Mutating an antibody Fv against an archaeal DUF504 domain-containing protein

The surface this antibody covers is mostly beta strands and their neighbouring loops, with a little helix alongside, and it mixes hydrophobic side chains with many charged ones. The target is a DUF504 domain-containing protein from Archaea, possibly just one domain of it.

Target: MAKKGVIEEIFSKARFADDAKKYTILYRDFKKIKETTLPEFIKESNNFQTIPITRIEIIKKNHRILFEKNRQRSD

Starting Fv: VH: QVQLQQPGSELVRPGASVKLSCKASGYNFTSRILHWVKQRPGQGLEWIGNILPSSGNTNYNEKFKRKATLTVDTSSNTAYMELSSLTSEDSAVYFCTVTWGIYWGQGTSVTVSS VL: DVVMTQTPLSLPVSLGDQASISCRSSQSLVIFNGQNLLHWYLQKPGQSPKLLIYKASNRNSGVPDRFSGSGSGTDFTLKISRVEAEDLGVYFCSQTVETPWTFGGGTKLEIK

Structure prediction before any mutation:
Amino acid sequence: MAKKGVIEEIFSKARFADDAKKYTILYRDFKKIKETTLPEFIKESNNFQTIPITRIEIIKKNHRILFEKNRQRSD
Amino acid sequence: QVQLQQPGSELVRPGASVKLSCKASGYNFTSRILHWVKQRPGQGLEWIGNILPSSGNTNYNEKFKRKATLTVDTSSNTAYMELSSLTSEDSAVYFCTVTWGIYWGQGTSVTVSS
Amino acid sequence: DVVMTQTPLSLPVSLGDQASISCRSSQSLVIFNGQNLLHWYLQKPGQSPKLLIYKASNRNSGVPDRFSGSGSGTDFTLKISRVEAEDLGVYFCSQTVETPWTFGGGTKLEIK
């Protein structure tokens, strides 16, 4: 069995055990940082196919960060 | 070099409004979330809110929700915070900051005086 | 809101001494990938805060290695191994786990 990543674990909980609409995704779109809900992210990314998970910078539930990408001090 | 340029001081009267500016340079303005922080002597630091420059979406500390309005002008790489219905409680230094608090403006000292 | 409690409020030292500052949070600051979203700043009079340590233990660029951060969950410590005159000022911890961001009350590092 392959080991699940942290983002995949959060998404699994959000979709199947919690209210996905309470989850907010901040992701990199070229040079912009964008914000959307998890259901909208799934729709916009065609179920994670057109926007890779590596573009995700932050996942929040309500006002609390669940995941934050390790940042470089560069752009 | 990332820089956030703020005016040094503003003198305003009670009941008026003031619009503080934070001009960004040295990075892509829409690539980072911009935050505002209040500092009164003896009160420490208080987070006011943030703004996502790519959309204008804001998040506010409930304490400041009726006091502060955050906006951006992406054509001039400038963030704004408007403070309304000023009282002596609003006299403070106000900072803008990006990159999760790595880069700070020098702060604007707002004095609310009769 | 996450409450940040910082001790001591005033820390008198001699130059060359070790200094230690404590920060405690009312809630865990750990996120799912193991990071602690706790940061340390130094602020000198009339200046903006300067980031020293981010995510509990990572020194910001240009920060001398005499500064170190440690701790996890709710208890965090900033240490300065050999205090220099340029280290004097007020130190703050902060959390960015949730909005509103909250800050410790500050520790004034000053000469005995």

All structures and outcomes here come from computed predictions, and none is measured. Numbering runs sequentially along each chain. Antibody residues carry HC (heavy chain) or LC (light chain), and unlabelled residues are the target's. Each trial builds on, and is compared with, the running best, initially the starting Fv.

Trial 1 makes HC T30S and LC S61T, and the complex is predicted to form far less readily. HC Thr30 in CDR-H1 hydrogen bonds backbone to backbone with Ile33, and LC Ser61 rests against Arg73. The variant has no reliable docked arrangement, and the old contacts don't explain why such mild swaps cost so much.

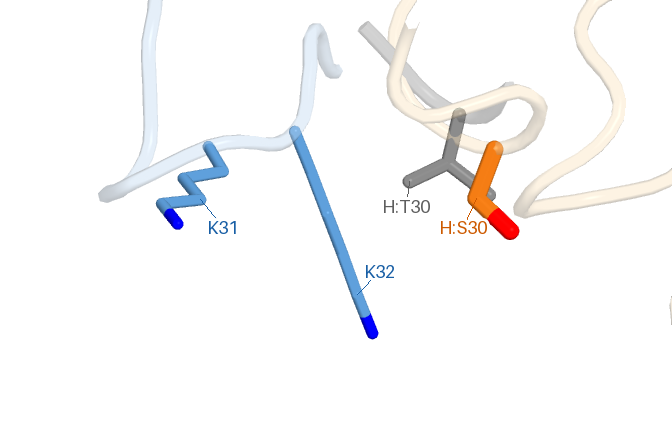
HC T30S overlaid on the earlier pose near Lys31 and Lys32, with the old side chain gray, the new one orange and target residues blue. These views use one predicted model apiece and draw its polar contacts as dashes; the text goes by what most predictions agree on, which may be fewer bonds.

In trial 2, HC N57D with LC S28K is strongly detrimental to predicted binding. HC Asn57 grazes Glu35, and the LC Ser28 backbone hydrogen bonds to Arg64. The variant cannot be placed with confidence. Both mutations put like charges close together, so repulsion is plausible.

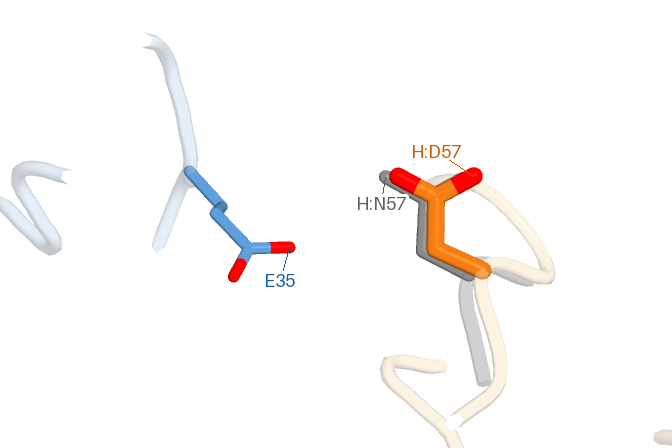
HC N57D overlaid on the earlier pose beside Glu35.

Trial 3, containing HC N59Q and LC N60D, is predicted to bind far more loosely. HC Asn59 has no lasting contact and LC Asn60 only brushes Arg73, which leaves the loss of a dependable pose unexplained.

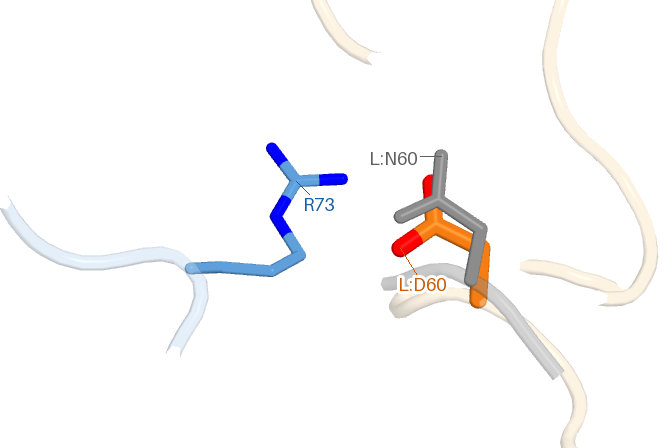
LC N60D overlaid on the earlier pose beside Arg73.

Trial 4 tests HC R32W, LC N60S and LC V97L. Predicted verdict: a large loss. HC Arg32 forms a salt bridge with Asp75, which tryptophan cannot do. LC Val97 in CDR-L3 lies against Arg64 and pairs with the Ile65 backbone, while LC Asn60 is peripheral. With no trustworthy pose, the salt bridge is only a suspect.

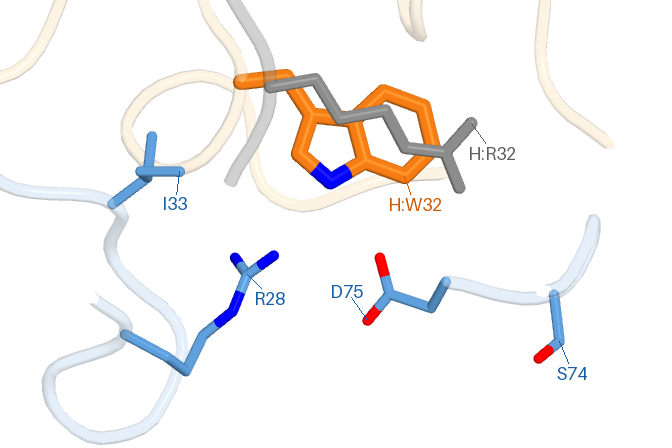
HC R32W overlaid on the earlier pose among Arg28, Ile33, Ser74 and Asp75.

In trial 5, HC T99S and LC I31T make the modelled binder stickier toward the target. LC Ile31 in CDR-L1 spreads across the strand from Ile65 to Glu68, whereas threonine leans on Leu66 alone. HC position 99 goes from no stable contact to lightly touching Arg73 and Ser74. Smaller side chains may let the loops settle better, though neither mutation is tested alone. Both enter the running best.

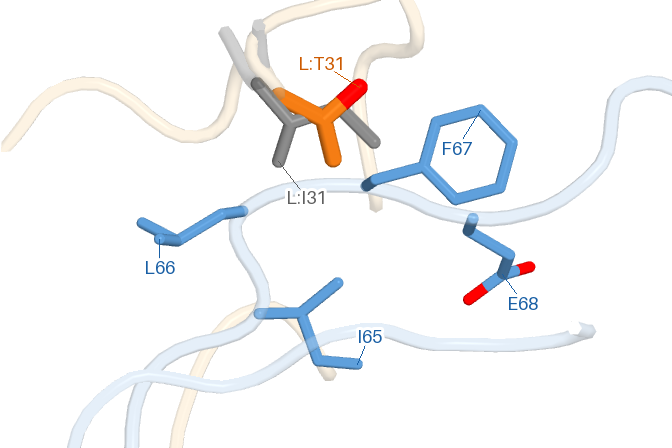
LC I31T beside Ile65, Leu66, Phe67 and Glu68.

With HC I102K and LC T31D in trial 6, the complex is expected to form much less readily. HC Ile102 skims Arg73 and Ser74, and LC Thr31 sits on Leu66. No convincing pose remains, perhaps because aspartate puts a charge against that leucine and near Glu68.

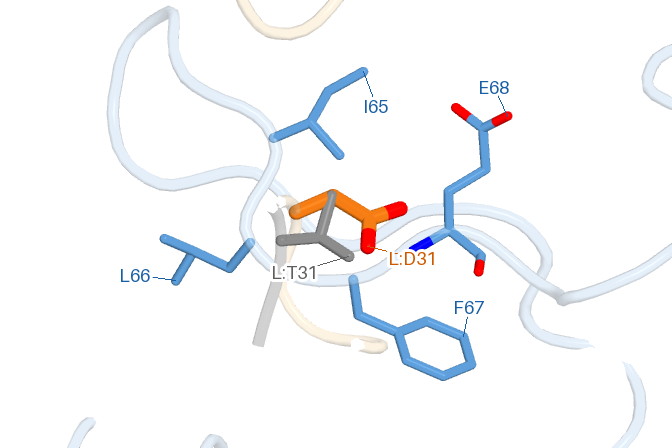
LC T31D overlaid on the earlier pose along Ile65 to Glu68.

Trial 7 pairs LC Y54F with LC V97Y, which is very detrimental to computed binding. Framework LC Tyr54 only grazes Gln72 and Arg73, but LC Val97 pairs with the Ile65 backbone. The docking becomes uncertain. As with the earlier leucine, a larger side chain at LC 97 may crowd that pairing.

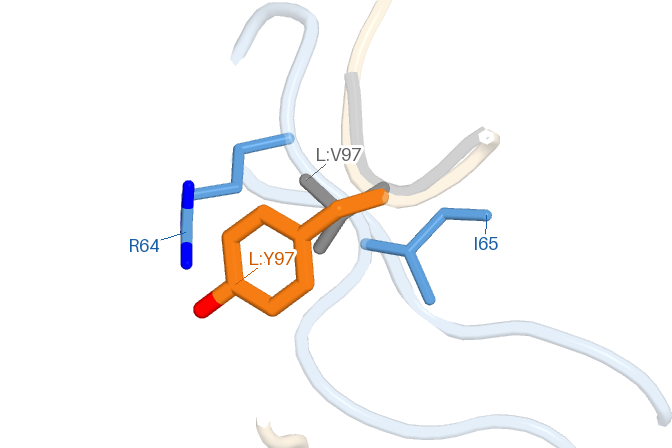
LC V97Y overlaid on the earlier pose beside Arg64 and Ile65.

Trial 8 carries LC L29Q, LC Q35N and LC K55R, and is predicted to bind much more loosely. LC Leu29 brushes Arg64, LC Gln35 contacts Asn70 and the Glu68 backbone, and LC Lys55 forms a salt bridge with Glu68. The variant finds no dependable pose, and the cause cannot be separated out.

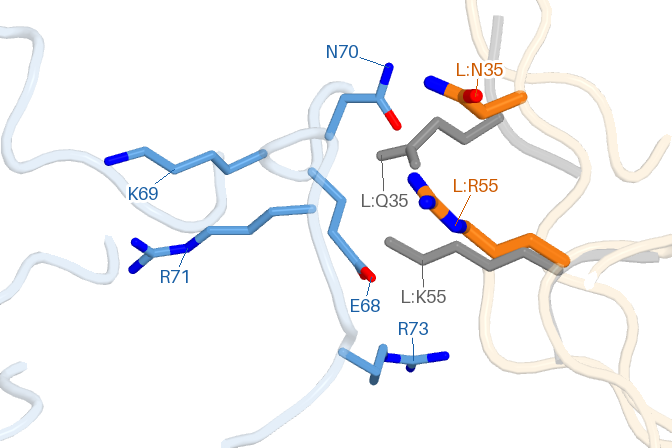
LC K55R and LC Q35N overlaid on the earlier pose near Glu68, Asn70 and Arg73.

Trial 9 tries LC L29W and LC F32Y. The computed verdict is a heavy loss. LC Phe32 nestles against Ile10 and Leu66 and pairs with the Leu66 backbone. LC Leu29 hardly reaches the target, but may support CDR-L1 in a way tryptophan cannot. The variant's placement is too uncertain to check this.

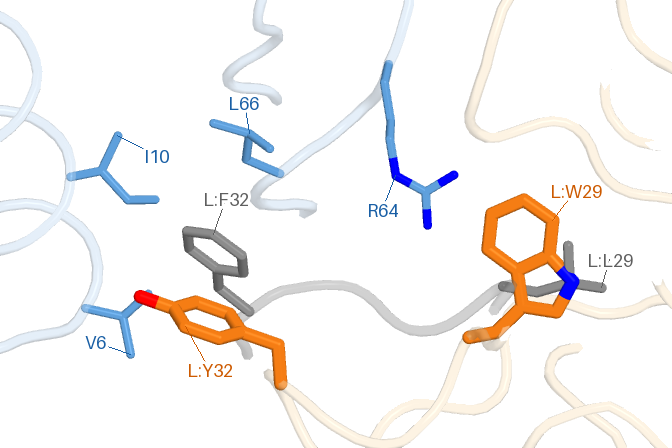
LC F32Y and LC L29W overlaid on the earlier pose near Val6, Ile10, Arg64 and Leu66.

In trial 10, HC S54N and HC N57D leave the binder far less sticky in the prediction, with no reliable pose. HC Ser54 in CDR-H2 hydrogen bonds to the Ile33 backbone, where asparagine may be too long. Aspartate at HC 57 would again face Glu35.

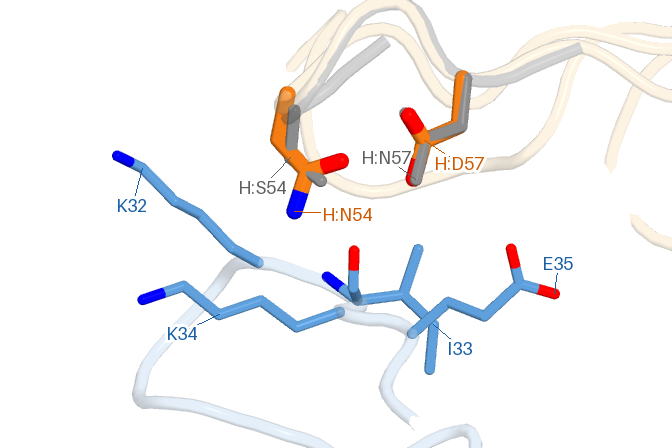
HC S54N and HC N57D overlaid on the earlier pose along Lys32 to Glu35.

Upon HC T30A, LC L29F and LC F32W in trial 11, the modelled complex forms far less readily, and its arrangement is unresolved. Alanine could in principle keep the HC Thr30 backbone bond to Ile33. The larger rings might distort CDR-L1 or overfill the space by Ile10 and Leu66.

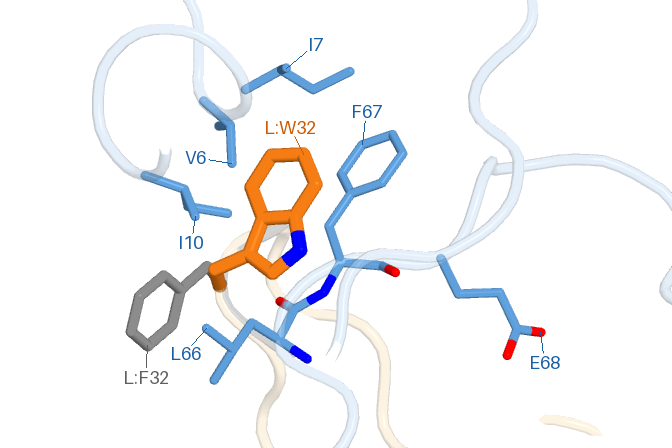
LC F32W overlaid on the earlier pose near Val6, Ile10, Leu66 and Phe67.

In trial 12, HC W100K with LC Q35N is beneficial for predicted binding. HC Trp100 in CDR-H3 lies against Ile58, Ile65 and Arg73, while lysine instead forms a salt bridge with Glu68. LC Gln35 bonds to the Glu68 backbone and touches Asn70, and asparagine hydrogen bonds to Asn70. Well-matched polar partners seem worth more here than bulk. Both mutations join the running best, and LC Q35N alone looks unlikely to explain trial 8.

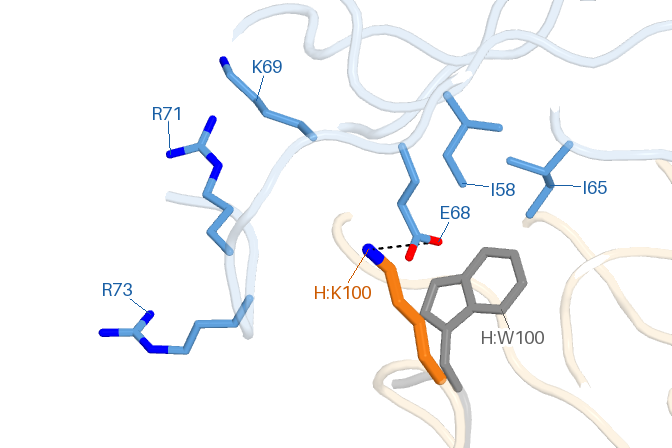
HC W100K among Ile58, Ile65, Glu68 and Arg73.

Trial 13, containing HC K100W and LC N33F, is expected to bind far more loosely and cannot be docked convincingly. The reversion removes the new salt bridge. LC Asn33 fits against Lys3, Val6 and Phe67 and hydrogen bonds to the Glu68 backbone. Earlier designs dock with HC Trp100, so suspicion falls more on the bulky, nonpolar phenylalanine.

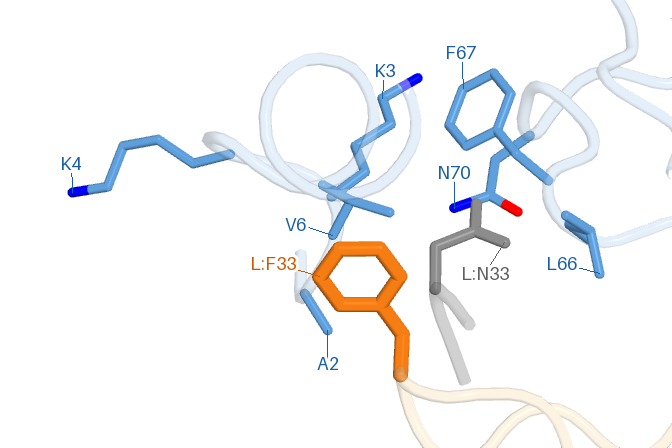
LC N33F overlaid on the earlier pose near Lys3, Val6 and Phe67.

Trial 14 tests LC F32Y and LC E98D. Predicted verdict: about neutral, so the running best stands. Tyrosine keeps phenylalanine's contacts with Ile10 and Leu66, which points to LC L29W as the likelier problem in trial 9. The shorter LC Asp98 still touches Arg64 but loses the salt bridge, and the LC Thr99 backbone bond to His63 also goes.

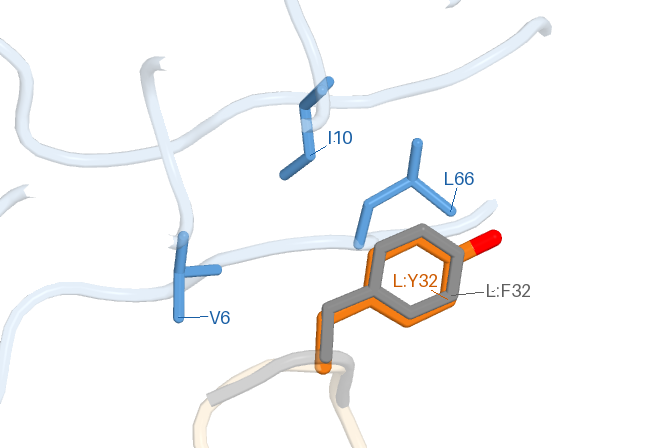
LC F32Y beside Val6, Ile10 and Leu66.

In trial 15, HC N28I, HC I102K and LC F32Y render the binder stickier in the model. HC Asn28 only skims Lys31, whereas isoleucine settles against it, presumably along its hydrocarbon stem, and HC Thr30 gains contact with Lys32. HC position 102 goes from no persistent contact to brushing Arg73, and LC Tyr32 preserves the old contacts. The CDR-H1 packing is a plausible, unisolated source of the gain. All three are carried forward, which makes LC T31D the main suspect in trial 6.

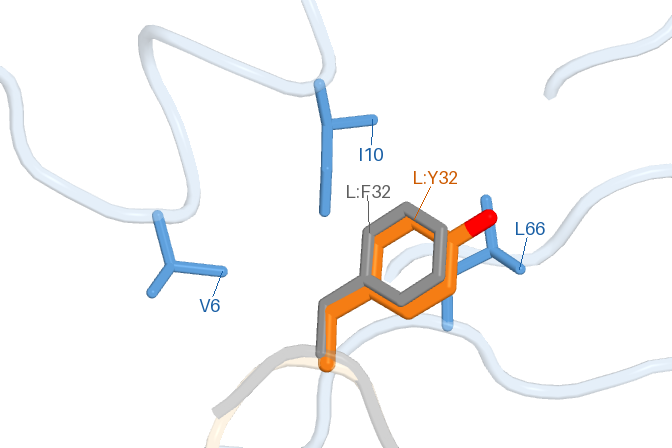
LC F32Y with Val6, Ile10 and Leu66 around it.

With HC I28G and LC L37G in trial 16, the complex is predicted to form much less readily. The glycines give up the packing against Lys31 and Ile65, respectively. The HC Ser31 bond to Arg28 and the LC Thr31 contact with Leu66 disappear too, and a new contact between HC Ile33 and Leu26 does not compensate. Lost packing and floppier loops could both contribute.

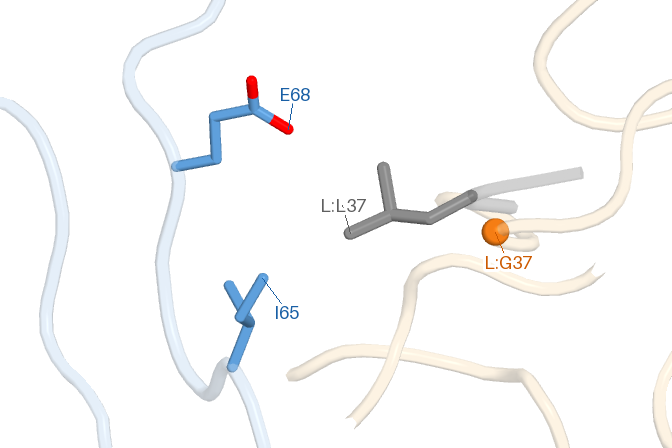
LC L37G beside Ile65 and Glu68.

The best design overall comes from trial 15, with a confidently modelled interface and far better predicted binding than the start. It carries HC N28I, HC T99S, HC W100K, HC I102K, LC I31T, LC F32Y and LC Q35N.

Final Fv: VH: QVQLQQPGSELVRPGASVKLSCKASGYIFTSRILHWVKQRPGQGLEWIGNILPSSGNTNYNEKFKRKATLTVDTSSNTAYMELSSLTSEDSAVYFCTVSKGKYWGQGTSVTVSS VL: DVVMTQTPLSLPVSLGDQASISCRSSQSLVTYNGNNLLHWYLQKPGQSPKLLIYKASNRNSGVPDRFSGSGSGTDFTLKISRVEAEDLGVYFCSQTVETPWTFGGGTKLEIK

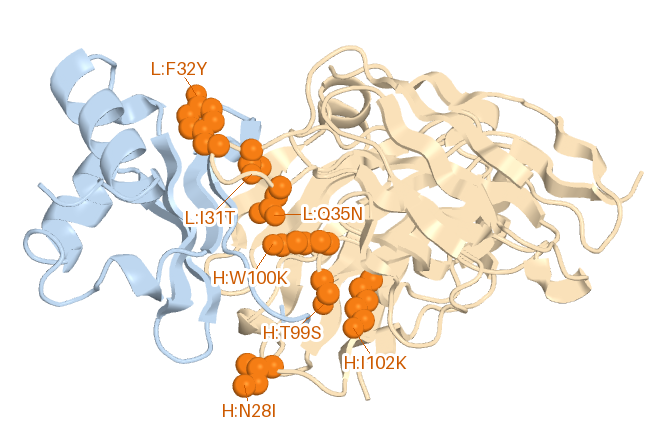
The whole final complex, target pale blue and binder pale orange, with side chains that differ from the start as orange spheres.

For this target, the predictions favor backbone hydrogen bonds along two stretches: LC Thr99, LC Val97, LC Tyr32 and LC Asn33 against His63 to Glu68, and HC Thr30 and HC Ser54 against Ile33. Around these they favor moderate hydrophobic side chains, with HC Ile28 on Lys31, HC Leu52 on Ile33 to Glu35, LC Leu37 on Ile65, and phenylalanine or tyrosine at LC 32 on Ile10 and Leu66. Small polar residues suit LC 31 and LC 35. The favored charges are complementary: HC Lys100 and LC Lys55 for Glu68, HC Arg32 for Asp75, and LC Glu98 for Arg64, although that last salt bridge appears dispensable.

The predictions disfavor extra bulk at LC 33 and LC 97, replacing LC Leu29, aspartate at HC 57 or LC 31, lysine at LC 28, and glycine where a side chain packs. Every trial combines mutations, so each of these warnings is an inference.